# Mutations in a helical minibinder against a DUF4325 domain-containing protein

The starting design was a 91-residue helical minibinder that sat across the loops and helices of its target, a DUF4325 domain-containing protein.

Target sequence: MKIDVAKEFNSYPAGRFPEDGTHNGQRFRDEFLTPAIKDILSSGSNEKLTIDIDGVRSFGSSFLEEAFGGLIRKGIFQKEVVENIIRIHCSKPHLYFFRDAIISYIAEARKETGTELAS

Starting binder sequence: SELEKLEQELYKMLISMVKKVDDEMLKKMTKKQKELYKEAKKIIKENKNPTFEQLFKVWIFVAGVFVLNEDLEEEYDEAVKLYAIVEKKNQ

Predicted starting complex, target first:
């Protein structure tokens, strides 16, 4: 399964939430990544989800953390599931830093606990 | 022109972030990132009015180092928005 970010979503993904812009991280997580991963899991296949970032011109930091880190932080999937299924494809050297950033946001994410420390 | 003003605004933001590189960040850079850092500093030192190609080289360094930087998330994300506008106008 493949998602071409530039063609299917946007060439300039940025912002964390809808109030930050149309092509934000919450939207990519909820409308693209989450359904695709659920489909792979429900199929029982060993299929991977390839995220093709060729053609993307820039990525916001908050976009990447919300879209990819948010898969784990919001408790949608376990980290091991995300790391097993997601593959980042890029063929252009200047995009390698964004690929590495996505991998790092996934690896460093922790499931958000409730508000047990709130007043 | 409007484009020249936007390019200068972007350049000022990129310069600010390059100046925030510290010893801990340098230690974490790959050899390639250190090469880009040296080139970015040279461009900044030698050019008050960079070409778009020079802006792009500084941008690539900044993106590679700051996309994961939690302390500068807002500054980086603002630069991303402005970079997108400038890059589109240079097409």
């Amino acid at each position: 399964m493949k998602i071409d970010v530039a063609k299917e979503f946007n060439s300039y993904p940025a912002g964390r939430f809808p109030e930050d812009g149309t092509h934000n991280g919450q939207r990519f997580r909820d409308e693209f990544l989450t359904p695709a991963i659920k489909d792979i899991l429900s199929s029982g296949s060993n299929e991977k989800l390839t995220i093709d970032i060729d053609g993307v011109r820039s990525f916001g930091s908050s976009f990447l953390e919300e879209a990819f880190g948010g898969l784990i932080r919001k408790g949608i999937f376990q980290k091991e599931v995300v790391e097993n299924i997601i593959r980042i494809h890029c063929s252009k050297p200047h995009l390698y830093f964004f690929r590495d950033a996505i991998i790092s946001y996934i690896a460093e994410a922790r499931k958000e606990t409730g508000t047990e420390l709130a007043s | 022109s409007e484009l020249e003003k936007l390019e200068q605004e972007l350049y000022k933001m990129l310069i600010s972030m390059v100046k925030k590189v510290d010893d801990e960040m340098l230690k974490k850079m790959t050899k390639k990132q250190k090469e880009l850092y040296k080139e970015a500093k040279k461009i900044i030192k030698e050019n008050k009015n960079p070409t778009f190609e020079q802006l792009f080289k500084v941008w690539i360094f900044v993106a590679g180092v700051f996309v994961l930087n939690e302390d500068l998330e807002e500054e980086y994300d603002e630069a991303v928005k402005l970079y997108a506008i400038v890059e589109k106008k240079n097409q």

The complexes described here were modelled, and every binding outcome is a prediction drawn from them, not a measurement.

The binder's fifth helix ran along the target's Arg57 to Ser62 segment. Its Tyr76 and Asp77 hydrogen-bonded to the target backbone, while its Glu73 and Glu87 paired with target Arg16 and Arg57, respectively. The binder's third and fourth helices, and the loop carrying Val67 and Leu68, covered a largely aromatic target surface between His94 and Tyr105. Each mutant was made from the best design so far, the parent, and compared with it.

## Met in place of Val80

Methionine in place of Val80 appeared to compromise predicted binding. It kept valine's contacts with target Phe59 and Gly60 and also reached Ala14 and Ser58, while binder Asp77 lost its packing against Gly60. These contacts did not readily explain the setback, and valine stayed.

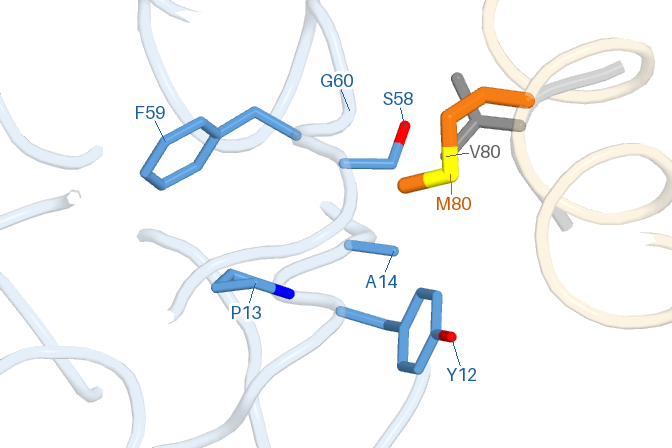
Methionine (orange) in place of Val80 (gray), with target residues including Ala14, Ser58, Phe59 and Gly60 in blue. In every panel, a dashed line is a polar contact in that particular model; the discussion ignores those that don't recur across predictions.

## Met in place of Leu36, Ala in place of Val67

The binder was given methionine in place of Leu36 and alanine in place of Val67. Its predicted grip loosened sharply, and no reliable pose emerged. Leucine had rested on target Phe97, and valine on Ser61, Phe98 and Ala101. Alanine may have covered too little of that surface, though neither mutation was tested alone.

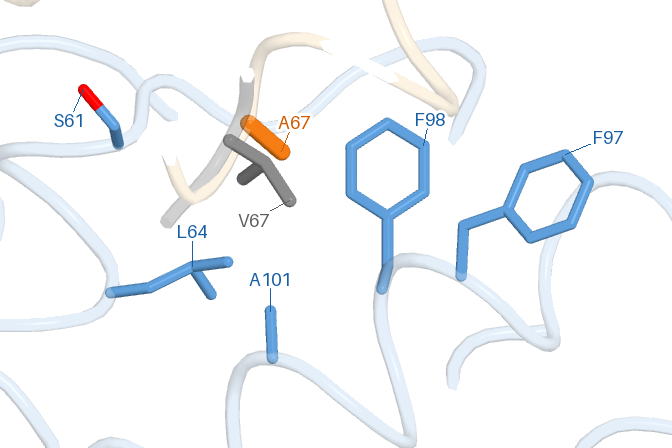
Alanine in place of Val67, near target Ser61, Phe98 and Ala101.

## Gln in place of Tyr76, His in place of Glu87

With glutamine in place of Tyr76 and histidine in place of Glu87, predicted affinity came out far behind the parent's. The mutant could not be placed with confidence. Tyrosine had bonded to the backbone of target Phe59 and lain against Gly60 and Ser61, while glutamate had engaged Tyr12 and Arg57. Losing the ring, the charge or both could have been responsible.

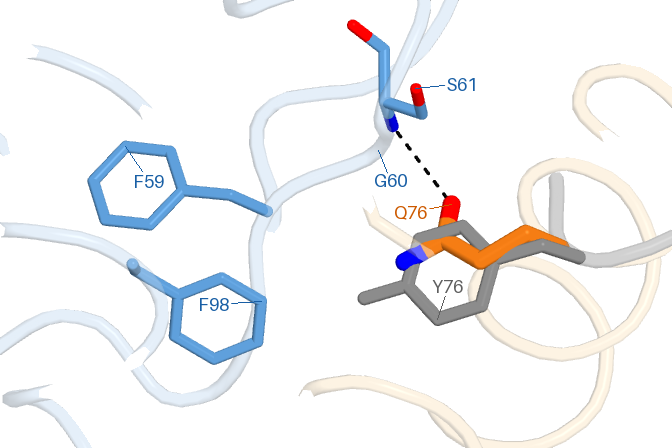
Glutamine in place of Tyr76, near target Phe59, Gly60 and Ser61.

## Asp in place of Glu87

Aspartate in place of Glu87 appeared to boost predicted binding greatly, and this mutant became the parent. Shorter by a methylene, aspartate kept the hydrogen bond to target Tyr12 and the salt bridge to Arg57, and now nestled against both. Binder Gln91 also gained a hydrogen bond to that arginine. The shorter acid probably allowed a closer fit with less flexibility to give up.

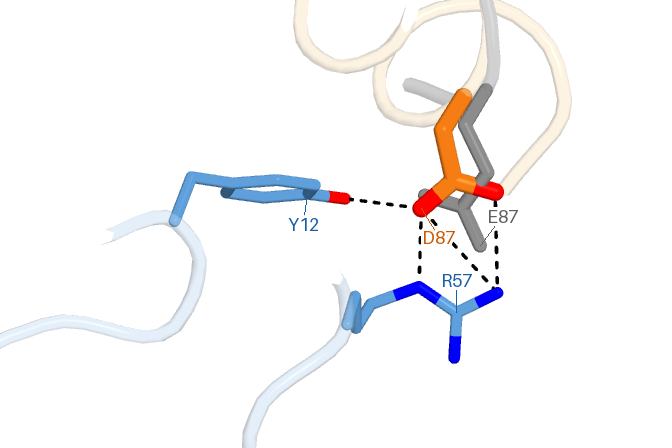
Aspartate in place of Glu87, with target Tyr12 and Arg57.

## Ser in place of Asp77

The binder received serine in place of Asp77, and its modelled hold became much looser. Aspartate had hydrogen-bonded to the backbone of target Ser61 and Ser62 and to the Ser62 side chain, whereas the new serine made no lasting contact. Those target residues begin a helix, where exposed amides welcome a negative charge, so the aspartate probably served as a cap.

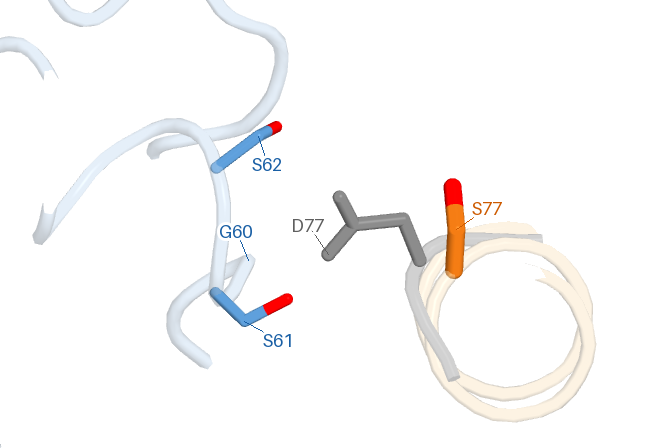
Serine in place of Asp77, with target Gly60, Ser61 and Ser62.

## Gly in place of Leu36, Asp in place of Val67, Arg in place of Leu68

With glycine in place of Leu36, aspartate in place of Val67 and arginine in place of Leu68, computed affinity fell far behind the parent's. No trustworthy pose was found. The original side chains had covered target Phe97, Phe98, Ala101, Ser104 and Tyr105. Stripping that cover and putting an acid beside Phe98 were plausible costs, but could not be separated.

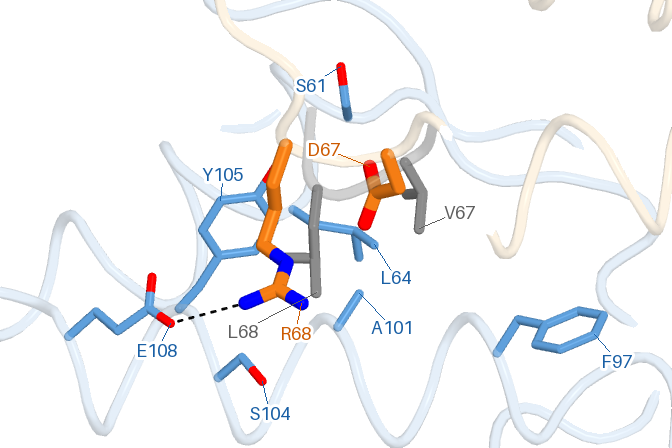
Aspartate in place of Val67 and arginine in place of Leu68, near target Ala101, Tyr105 and Glu108.

## Met in place of Ala63 and Val67, Gln in place of Asp77

Methionine in place of both Ala63 and Val67, with glutamine in place of Asp77, appeared to compromise predicted binding severely. Both methionines still touched target Phe98, but the binder backbone at 67 lost its bonds to target Ser61 and Tyr105. Glutamine bonded to Ser61 without reproducing aspartate's backbone bonds. Nonpolar contact apparently could not make up for these losses.

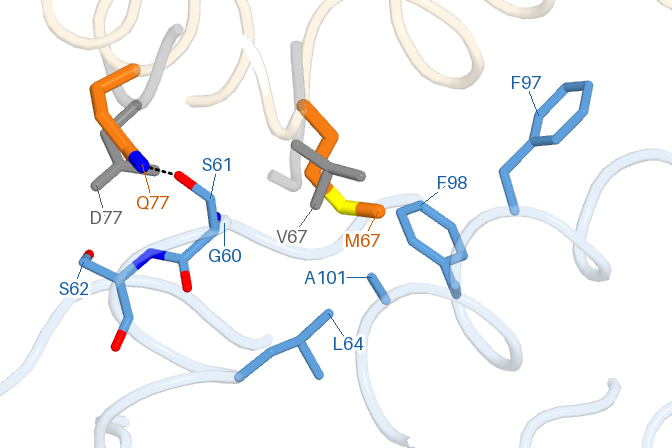
Methionine in place of Val67 and glutamine in place of Asp77, near target Ser61, Ser62 and Phe98.

## Ile in place of Phe56, Pro in place of Leu68

The binder took isoleucine in place of Phe56 and proline in place of Leu68. Its predicted grip weakened greatly, leaving the pose uncertain. Phenylalanine had leaned on target His94, and leucine on Ala101, Ser104 and Tyr105. Proline restricts the backbone and may have distorted the binder loop, although the lost ring could also have mattered.

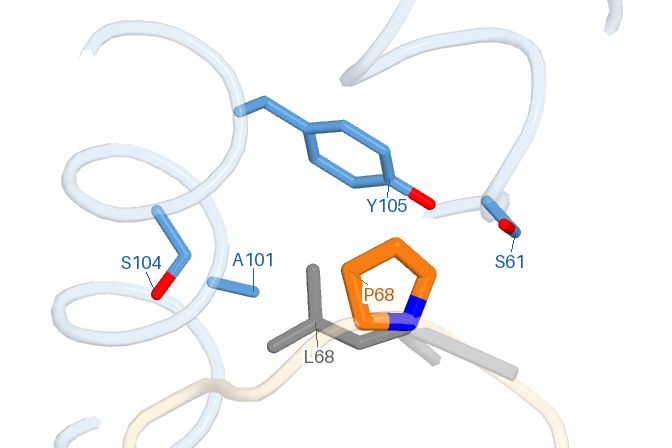
Proline in place of Leu68, with the mutant laid onto the parent's pose, near target Ala101, Ser104 and Tyr105.

## Ser in place of Tyr83, Tyr in place of Lys88

The mutant with serine in place of Tyr83 and tyrosine in place of Lys88 came out far behind the parent in predicted affinity. The old side chains had lain against target Ser58 and Tyr12, respectively, and the new ones only grazed them. Distant contacts also went, including binder Phe56 against target His94, suggesting a shift in the whole fit.

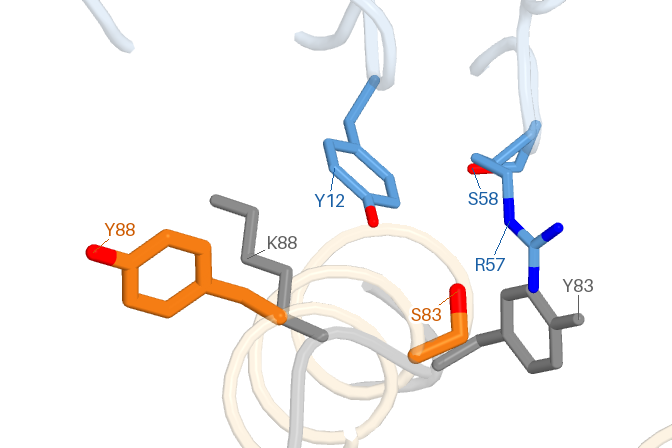
Serine in place of Tyr83 and tyrosine in place of Lys88, with target Tyr12, Arg57 and Ser58.

## Ala in place of Gly64, Lys in place of Glu73

Alanine in place of Gly64 and lysine in place of Glu73 appeared to boost modelled binding, and both were carried forward. Alanine settled against target Phe97, which glycine had scarcely reached, and may also have steadied its own helix. Lysine exchanged the salt bridge to target Arg16 for a likely repulsion, but touched Ser61 and hydrogen-bonded to Tyr105. Either mutation could have supplied the gain.

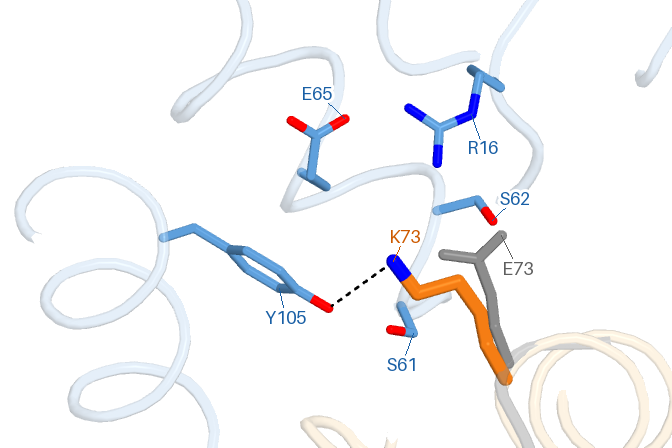
Lysine in place of Glu73, near target Arg16, Ser61 and Tyr105.

## Arg in place of Val67, Ile in place of Tyr76

The binder was given arginine in place of Val67 and isoleucine in place of Tyr76, and its predicted hold slackened drastically. Arginine reached target Ser104 and Glu108, but valine's backbone bonds and its seat on Phe98 and Ala101 were gone. Isoleucine, lacking a hydroxyl, lost the bond to target Phe59. The new salt bridge was apparently poor compensation.

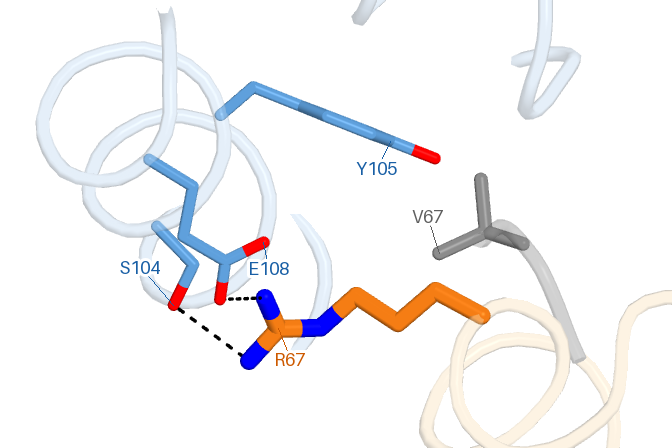
Arginine in place of Val67, with the parent laid onto the new pose, near target Ser104, Tyr105 and Glu108.

## Tyr in place of Ile60, Phe in place of Val80

With tyrosine in place of Ile60 and phenylalanine in place of Val80, predicted affinity came out about even, and the parent stayed. Tyrosine kept contact with target His94, reached Phe97 and bonded to the Pro93 backbone. Phenylalanine extended valine's footprint to target Tyr12, Ala14 and Ser58. Binder Asp87 lost its packing against target Arg57, but it was unclear why so much added contact achieved nothing.

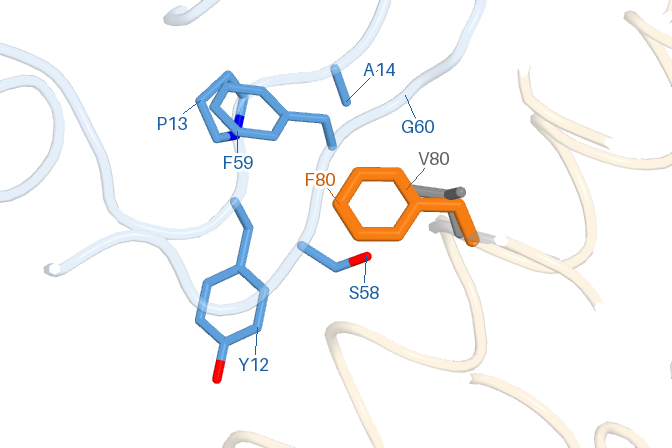
Phenylalanine in place of Val80, near target Tyr12, Ala14 and Phe59.

## Val in place of Ala63, Arg in place of Leu68, Met in place of Val80

Valine in place of Ala63, arginine in place of Leu68 and methionine in place of Val80 appeared to improve predicted binding, making a new parent. Valine offered more bulk to target Phe98. Arginine preserved leucine's packing and added a salt bridge to target Glu108. Methionine, unfavorable alone in the starting design, now also reached target Tyr12. Its value may have changed with context, or its partners may have outweighed its cost.

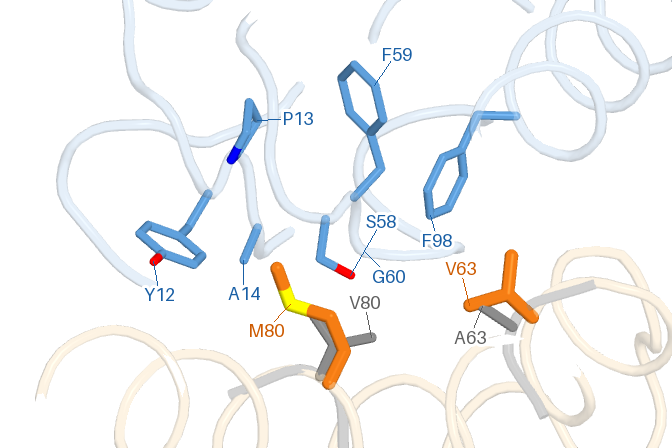
Methionine in place of Val80 and valine in place of Ala63, near target Tyr12, Phe59 and Phe98.

## Leu in place of Glu70, Gln in place of Asp87

The binder received leucine in place of Glu70 and glutamine in place of Asp87. Its computed grip loosened greatly. Leucine could not make glutamate's hydrogen bond to target Tyr105. Glutamine still touched target Arg57 but lost the salt bridge and the bond to Tyr12, consistent with that site preferring an acid.

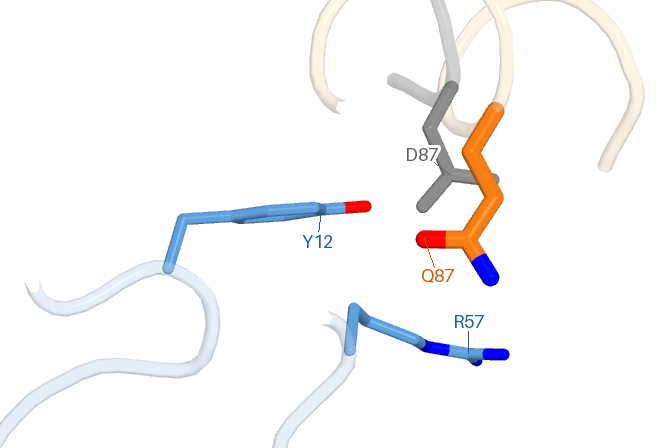
Glutamine in place of Asp87, with target Tyr12 and Arg57.

## Met in place of Gln91

With methionine in place of Gln91, predicted affinity came out roughly level, and the parent was kept. In this parent the terminal glutamine simply rested against target Arg57, and methionine did the same, so there was probably little to lose.

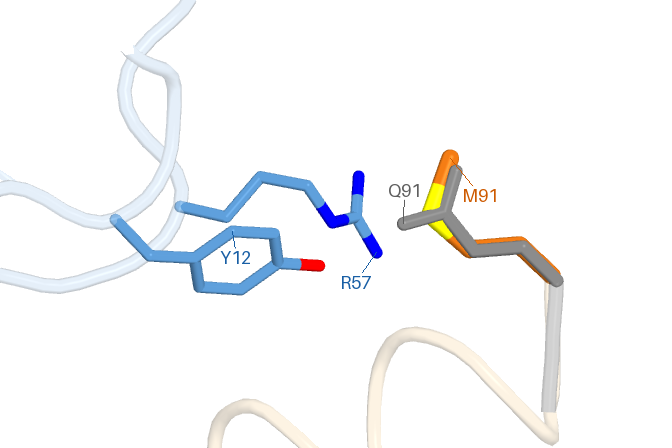
Methionine in place of Gln91, with target Tyr12 and Arg57.

## Asn in place of Arg68, Glu in place of Asp77

Asparagine in place of Arg68 and glutamate in place of Asp77 appeared to compromise predicted binding badly. Asparagine touched only target Tyr105, giving up Ala101, Ser104 and the Glu108 salt bridge. Glutamate retained the capping bonds, but binder Val67 and Lys73 lost their bonds to target Ser61. The longer acid may have nudged its neighbours, though the loss of arginine might have been enough.

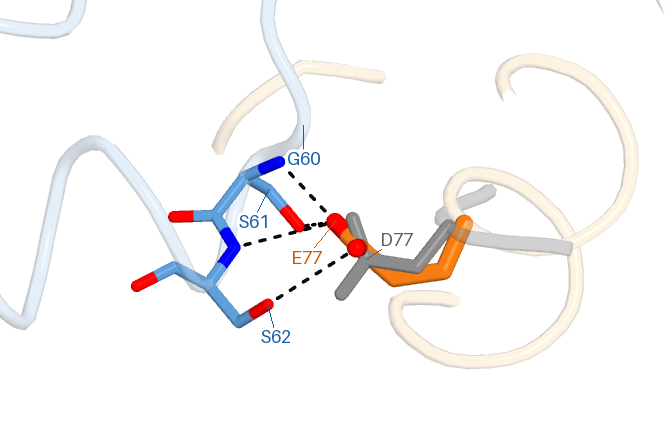
Glutamate in place of Asp77, with target Gly60, Ser61 and Ser62.

## The final design and what the target wants

The best design, predicted to bind far better than the start, carried valine in place of Ala63, alanine in place of Gly64, arginine in place of Leu68, lysine in place of Glu73, methionine in place of Val80 and aspartate in place of Glu87.

Final binder sequence: SELEKLEQELYKMLISMVKKVDDEMLKKMTKKQKELYKEAKKIIKENKNPTFEQLFKVWIFVVAVFVRNEDLKEEYDEAMKLYAIVDKKNQ

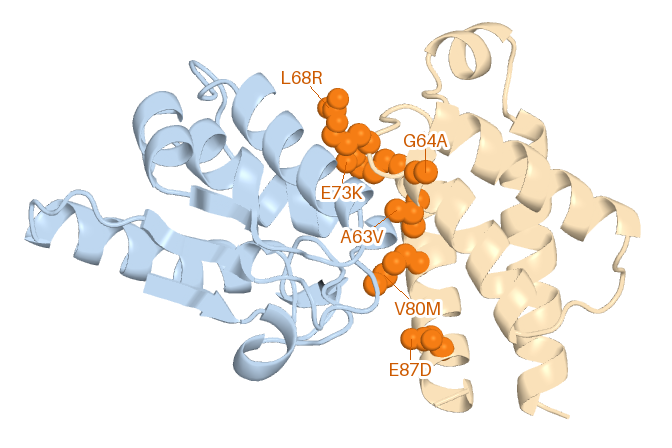
The final complex, with the target pale blue, the binder pale orange and side chains that differ from the start as orange spheres.

The predictions most clearly favored short acids at binder positions 77 and 87, the first capping the target helix at Ser61 and Ser62, the second engaging target Tyr12 and Arg57. Single mutations supported both.

Less directly, combined mutations favored binder Tyr76 against the target's Phe59 backbone, and binder Tyr83 and Lys88 beside target Ser58 and Tyr12. They also favored compact nonpolar side chains at binder positions 63, 64 and 67 over target Phe97, Phe98 and Ala101, and a long one at 68, where arginine could reach target Glu108.

The predictions argued against removing either acid or disturbing Val67, since every mutant that replaced that valine fared far worse, though always alongside other changes. Extra bulk at binder positions 60 and 80 enlarged the contact surface without reliably improving predicted binding.